Changing a minibinder's interface with a MerR-family regulator

The starting design is an 83-residue minibinder that lays its third strand alongside the N-terminal strand of its target, a MerR-family transcriptional regulator from Microbacteriaceae.

Target: MTASLVLALPPRLDLGMVAAASGVHPDLVRRFVDLGLVSARRDDSGRLWFSPAAPGLVRRIVRLHADLSLNYTAVALVIDLLDRIDVLENRRWALR

Starting design: SRFERAARRLAEEIARELGVRLLSLEVYPADPKDPDGPLVVEINYELPPGMIFTEADADRIREIVARAREEEGLMATIRINLN

Folding the sequences together gives this model.
Amino acid sequence: MTASLVLALPPRLDLGMVAAASGVHPDLVRRFVDLGLVSARRDDSGRLWFSPAAPGLVRRIVRLHADLSLNYTAVALVIDLLDRIDVLENRRWALR
Amino acid sequence: SRFERAARRLAEEIARELGVRLLSLEVYPADPKDPDGPLVVEINYELPPGMIFTEADADRIREIVARAREEEGLMATIRINLN
């Protein structure tokens, strides 16, 4: 008999979850939020909450910084350009 | 990688807790065109003859996965197939 179980990602992640999933210290994730590289929302108690896409973005930021010797300002530019290329290739309604 | 080791620990823990045999473990991006996007951990098990997979077994898996997510940062979609 065949059975399957699919466990989707939670709708939001806290700082610790993002840091652990990205393999970085939470201070680095917080730095990326402060620099505008990663988006987060702050709740009433001051905790930061992230989308499930955040760990992948953090890994990409670290990879670009390390592999291409780009400072974080340059990483922000590269990521913005890549996102814009992706939007243009997918013809999203929001850009009309 | 640290993520892949955590995924293997999860797969082995589930195998021990349910008494099923681990057949394969794969980690891959949910979208092949976005290697930095969300990941999928796909685990295939063999059920022993006569074993019936119950909702209690599913609840045990959910608990184990919740711990792996919280304690080891295993943030991926978990797909479990029982054959």
């Amino acid at each position: 008999m065949t059975a399957s179980l699919v466990l989707a990602l939670p709708p939001r992640l806290d700082l610790g979850m993002v840091a652990a999933a990205s393999g970085v210290h939470p201070d680095l994730v917080r730095r990326f939020v402060d620099l505008g590289l990663v988006s987060a929302r702050r709740d009433d108690s001051g905790r930061l909450w992230f989308s499930p896409a955040a760990p992948g973005l953090v890994r990409r930021i670290v990879r670009l910084h390390a592999d291409l010797s780009l400072n974080y300002t340059a990483v922000a530019l590269v990521i913005d350009l890549l996102d814009r290329i992706d939007v243009l290739e997918n013809r999203r309604w929001a850009l009309r | 990688s640290r993520f892949e080791r955590a995924a293997r620990r999860l797969a082995e823990e589930i195998a021990r807790e349910l008494g099923v045999r681990l057949l394969s473990l794969e980690v891959y991006p949910a979208d092949p065109k976005d290697p930095d996007g969300p990941l999928v951990v796909e685990i295939n098990y063999e059920l022993p003859p006569g074993m019936i997979f119950t909702e209690a077994d599913a609840d045990r898996i959910r608990e184990i996965v919740a711990r792996a997510r919280e304690e080891e940062g295993l943030m991926a979609t978990i797909r479990i197939n029982l054959n």

Binder I78, I80 and L82 form backbone hydrogen bonds with target L7, L5 and A3. The binder's second helix covers target L5 and L7, while its loops reach nearby helices. All structures and effects on binding here come from computation, not experiment. Each trial modifies the reference, meaning the best design so far.

1. Q: Should D36P/N81E go into affinity maturation? A: No; it is predicted to undermine binding. Binder loop residue D36 originally meets target R60 and forms a salt bridge with R63, while binder N81 grazes target A3 and S4. The variant cannot be placed reliably. Proline may distort the loop, but either change could be responsible.

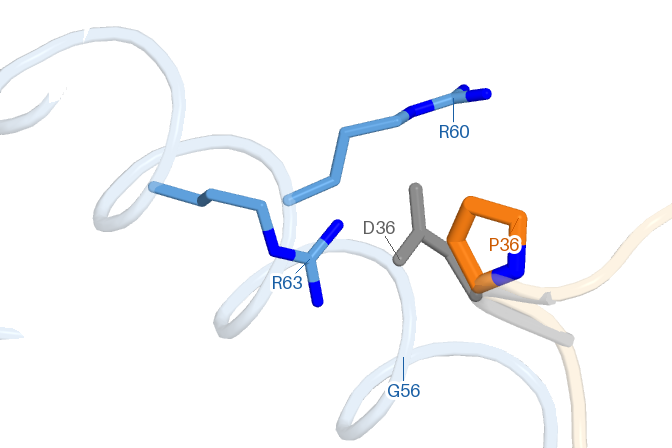
D36P on the reference pose, with the old side chain gray, the new one orange, and target G56, R60 and R63 blue. Only one of the repeated predictions is pictured each time, with dashes for its possible hydrogen bonds; the discussion ignores those that don't recur across predictions.

2. Q: Which binds more tightly, the T77V/L82F variant or the reference? A: The variant is predicted to, and becomes the reference. On the binder's third strand, V77 rests against target L9, which threonine only brushes; binder P38 also gains L9. F82 keeps leucine's contacts with target A3 and adds backbone bonding to T2. Replacing threonine's hydroxyl with a methyl plausibly suits the nonpolar L9, though neither change is tested alone.

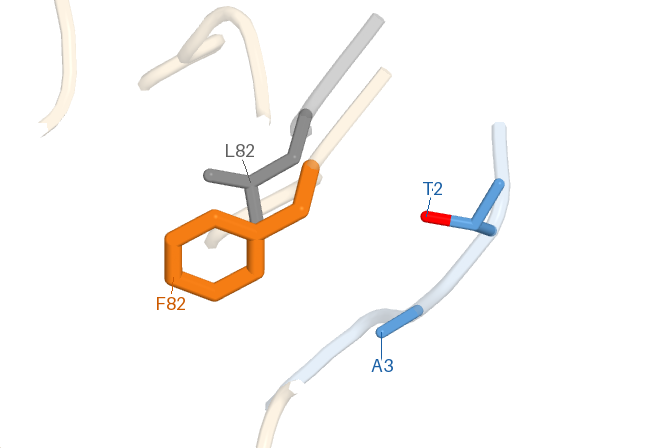
L82F beside target T2 and A3.

3. Q: Weaker or stronger: the binder with N81D/F82L? A: Neither, by prediction, so the reference stays. Binder D81 keeps target M1 and adds a hydrogen bond to S4. Binder L82 loses a bond to target T2 but still pairs with the T2 and A3 backbone. The ring may be dispensable, or the changes may offset each other.

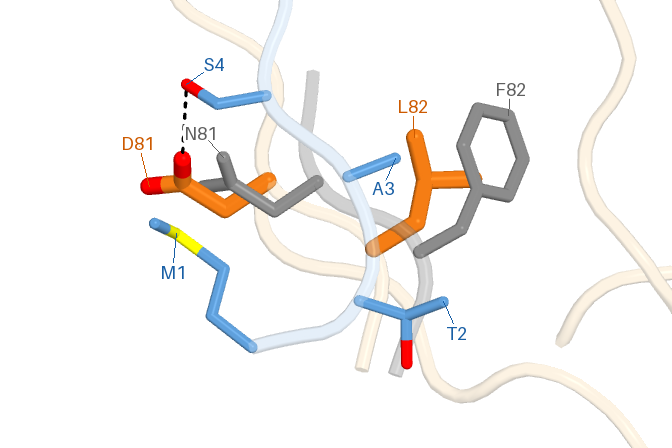
N81D/F82L with target M1, T2, A3 and S4.

4. Q: Should G37E/P38F be carried forward? A: No; modelled binding weakens. Binder G37 skims target R59, whereas E37 finds no lasting partner, and F38 meets target L9 as proline does. Glycine and proline have unusual backbone preferences, so replacing both may unsettle this loop.

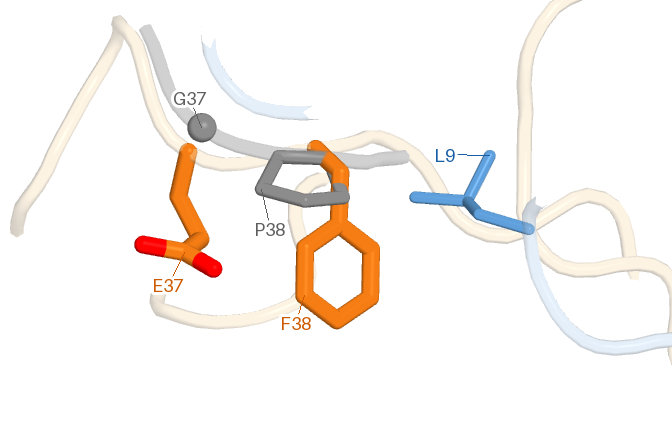
G37E/P38F with target L9.

5. Q: Compare F53R/I80W with the reference: which holds the target more tightly? A: The reference, by a wide predicted margin. Its loop residue F53 lies against target A3, and its I80 pairs with the backbone of target L5. No dependable arrangement emerges for the variant. A charge at a nonpolar contact, a bulky ring on the pairing strand, or both may be to blame.

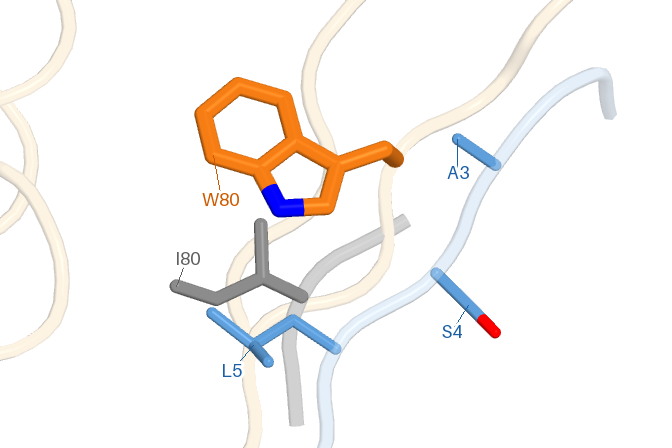
I80W on the reference pose, with target A3, S4 and L5.

6. Q: Weaker or stronger: the binder with R69F? A: Much weaker, as computed. From the binder's second helix, R69 hydrogen-bonds to the backbone of target L7 and A8. Phenylalanine's side chain cannot donate such bonds, which probably explains why the variant's placement becomes uncertain.

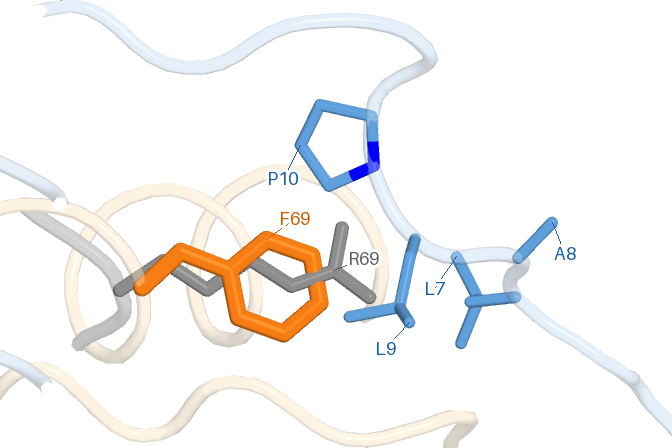
R69F with target L7, A8, L9 and P10.

7. Q: Should I61W go into affinity maturation? A: No; it is expected to undermine binding severely. Tryptophan on the binder's second helix still touches target L5, but binder R62 loses target L7, and binder M75 and V77 lose target L9. A new hydrogen bond from binder N81 to target S4 does not compensate. The large ring seems to push neighbouring contacts apart.

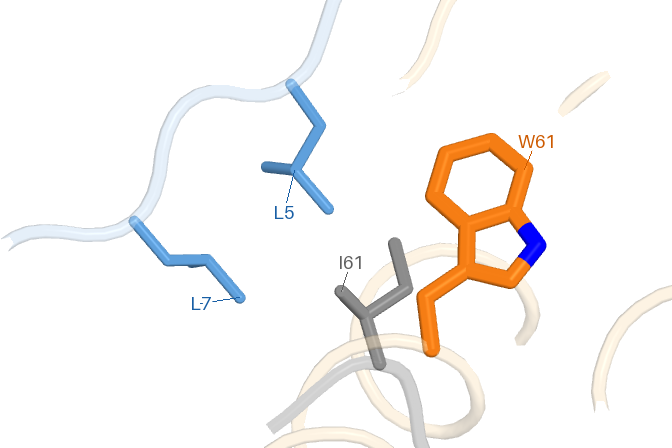
I61W beside target L5 and L7.

8. Q: Which binds more tightly, the M75A/I78A variant or the reference? A: The reference is predicted to, by far. Its loop residue M75 nestles among target L9, P10, L13, M17 and A21, and its I78 pairs with target L7. The variant has no convincing bound position. Alanine can still make backbone bonds, so lost nonpolar bulk at either site is the likelier cause.

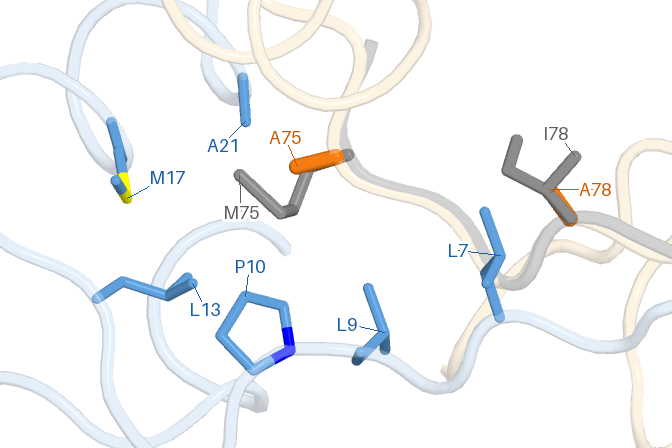
M75A/I78A on the reference pose, with target L7, L9, P10, L13, M17 and A21.

9. Q: Weaker or stronger: the binder with D36W? A: Stronger, by prediction, and this becomes the reference. The binder loop trades its salt bridge with target R63 for contact with R59, R60 and R63. Tryptophan's broad ring can lie against arginine's flat charged group and aliphatic stem, which probably outweighs one ion pair.

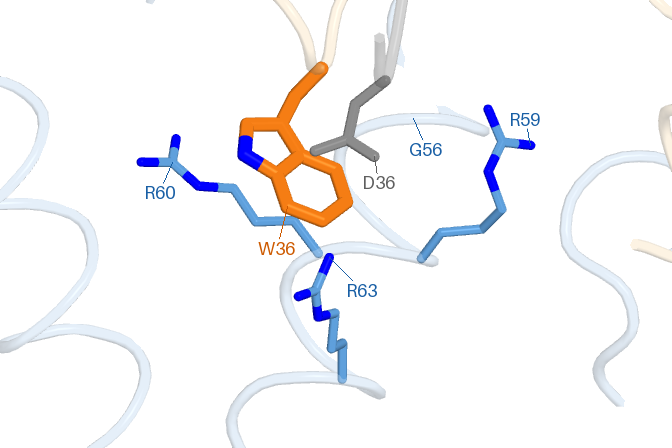
D36W with target G56, R59, R60 and R63.

10. Q: Should R62L be adopted? A: No; predicted binding falls. Both side chains reach target L7 from the binder's second helix, but with leucine, binder F53 loses target A3. A small shift in seating may be responsible, since the local contact does not explain the loss.

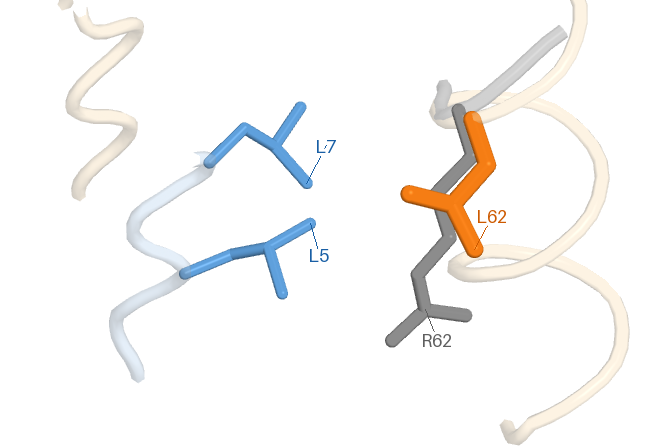
R62L beside target L5 and L7.

11. Q: Compare D34Y/N83S with the reference: which binds more tightly? A: The reference, in the model. Binder loop residue D34 has no regular partner, and Y34 merely grazes target D86 and N90. At the binder's end, S83 brushes target M1 and T2, as asparagine does. The cost may be indirect, since binder W36 loses target R63.

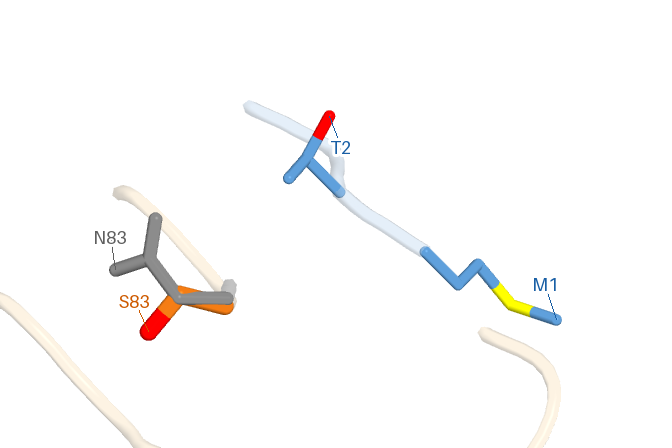
N83S near target M1 and T2.

12. Q: Weaker or stronger: the binder with D34Y/W36Q? A: Far weaker, as modelled. Binder Y34 makes no persistent contact, and Q36 keeps target R60 but gives up R59 and R63. D34Y also appears in the milder loss of trial 11, which suggests that removing the tryptophan does much of the damage.

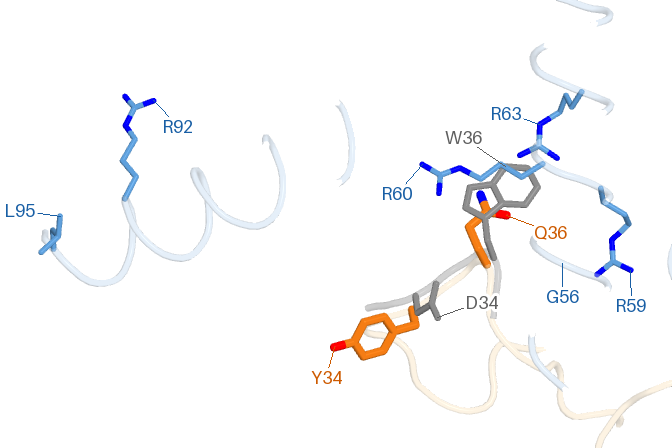
D34Y/W36Q with target G56, R59, R60, R63, R92 and L95.

13. Q: Should R62I/I80M go into affinity maturation? A: No; computed binding drops sharply. Binder I62 still meets target L7. Binder M80 keeps the backbone bond to target L5 and adds packing against L5 and L7, yet binder I78 loses its packing on L7. Methionine may crowd that neighbour, although trial 10 suggests that replacing R62 carries its own cost.

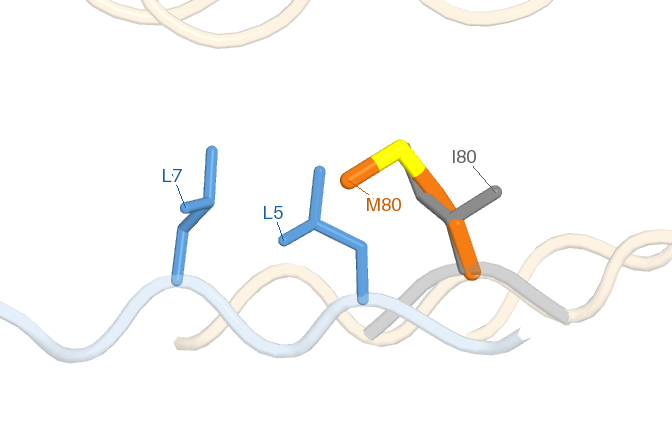
I80M beside target L5 and L7.

14. Q: Which binds more tightly, the R69H/F82W variant or the reference? A: The reference, with a large predicted lead. Its R69 bonds to the backbone of target L7 and A8, and its F82 pairs with target T2 and A3. The variant cannot be positioned with confidence. Histidine is probably too short to replace arginine, though W82 may contribute.

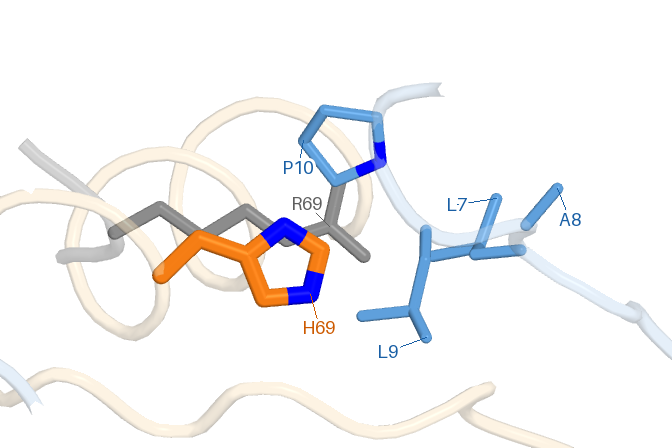
R69H with target L7, A8, L9 and P10.

15. Q: Weaker or stronger: the binder with R69V/M75F? A: Much weaker, by prediction, with no trustworthy placement. Valine cannot reproduce binder R69's bonds to the target backbone, and a rigid ring may fit target L9, P10, L13 and M17 less well than flexible methionine. Losing R69 could suffice, so the effect of F75 remains unclear.

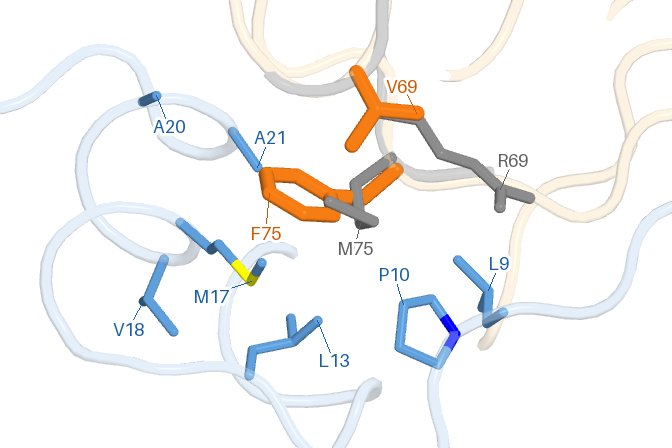
R69V/M75F on the reference pose, with target L9, P10, L13, M17 and A21.

16. Q: Should R8E/I78Y be adopted? A: Yes; it is predicted to boost binding and becomes the reference. Position 8, on the binder's first helix, has no stable target contact before or after. Binder Y78, like isoleucine, pairs with and leans on target L7. These contacts do not explain the gain, and neither change can take sole credit.

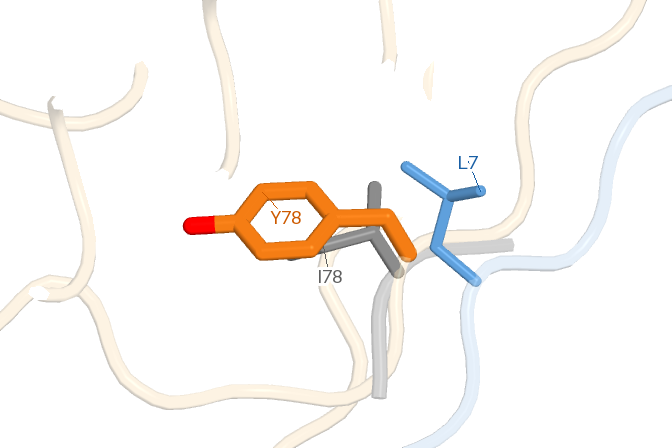
I78Y beside target L7.

The best design overall carries R8E/D36W/T77V/I78Y/L82F and is predicted to bind far better than the start, with a confidently modelled interface.

Final design: SRFERAAERLAEEIARELGVRLLSLEVYPADPKDPWGPLVVEINYELPPGMIFTEADADRIREIVARAREEEGLMAVYRINFN

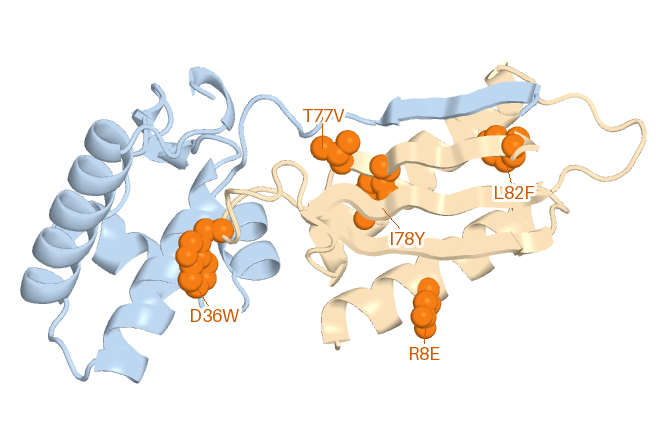
The final complex, with the target pale blue, the binder pale orange and side chains that differ from the start as orange spheres.

For this target, the predictions favor a binder strand whose positions 78, 80 and 82 pair with the target backbone from T2 to L7. The best version has valine at 77, tyrosine at 78, isoleucine at 80 and phenylalanine at 82, although these are only tested in combinations and leucine may serve at 82. On the binder's second helix, they favor compact isoleucine at 61 against target L5, arginine at 62 beside target L7, and arginine at 69 to bond with the target backbone. In the binder's loops, they favor tryptophan at 36 against the target's arginine cluster and, less certainly, methionine at 75 on the nonpolar patch and phenylalanine at 53 on target A3.

The predictions argue against replacing binder R69, putting a bulky ring at 61, or swapping R62 for a branched nonpolar residue. Paired changes also caution against enlarging binder I80 or disturbing G37 and P38. An added contact appears to be worth little when it displaces those around it.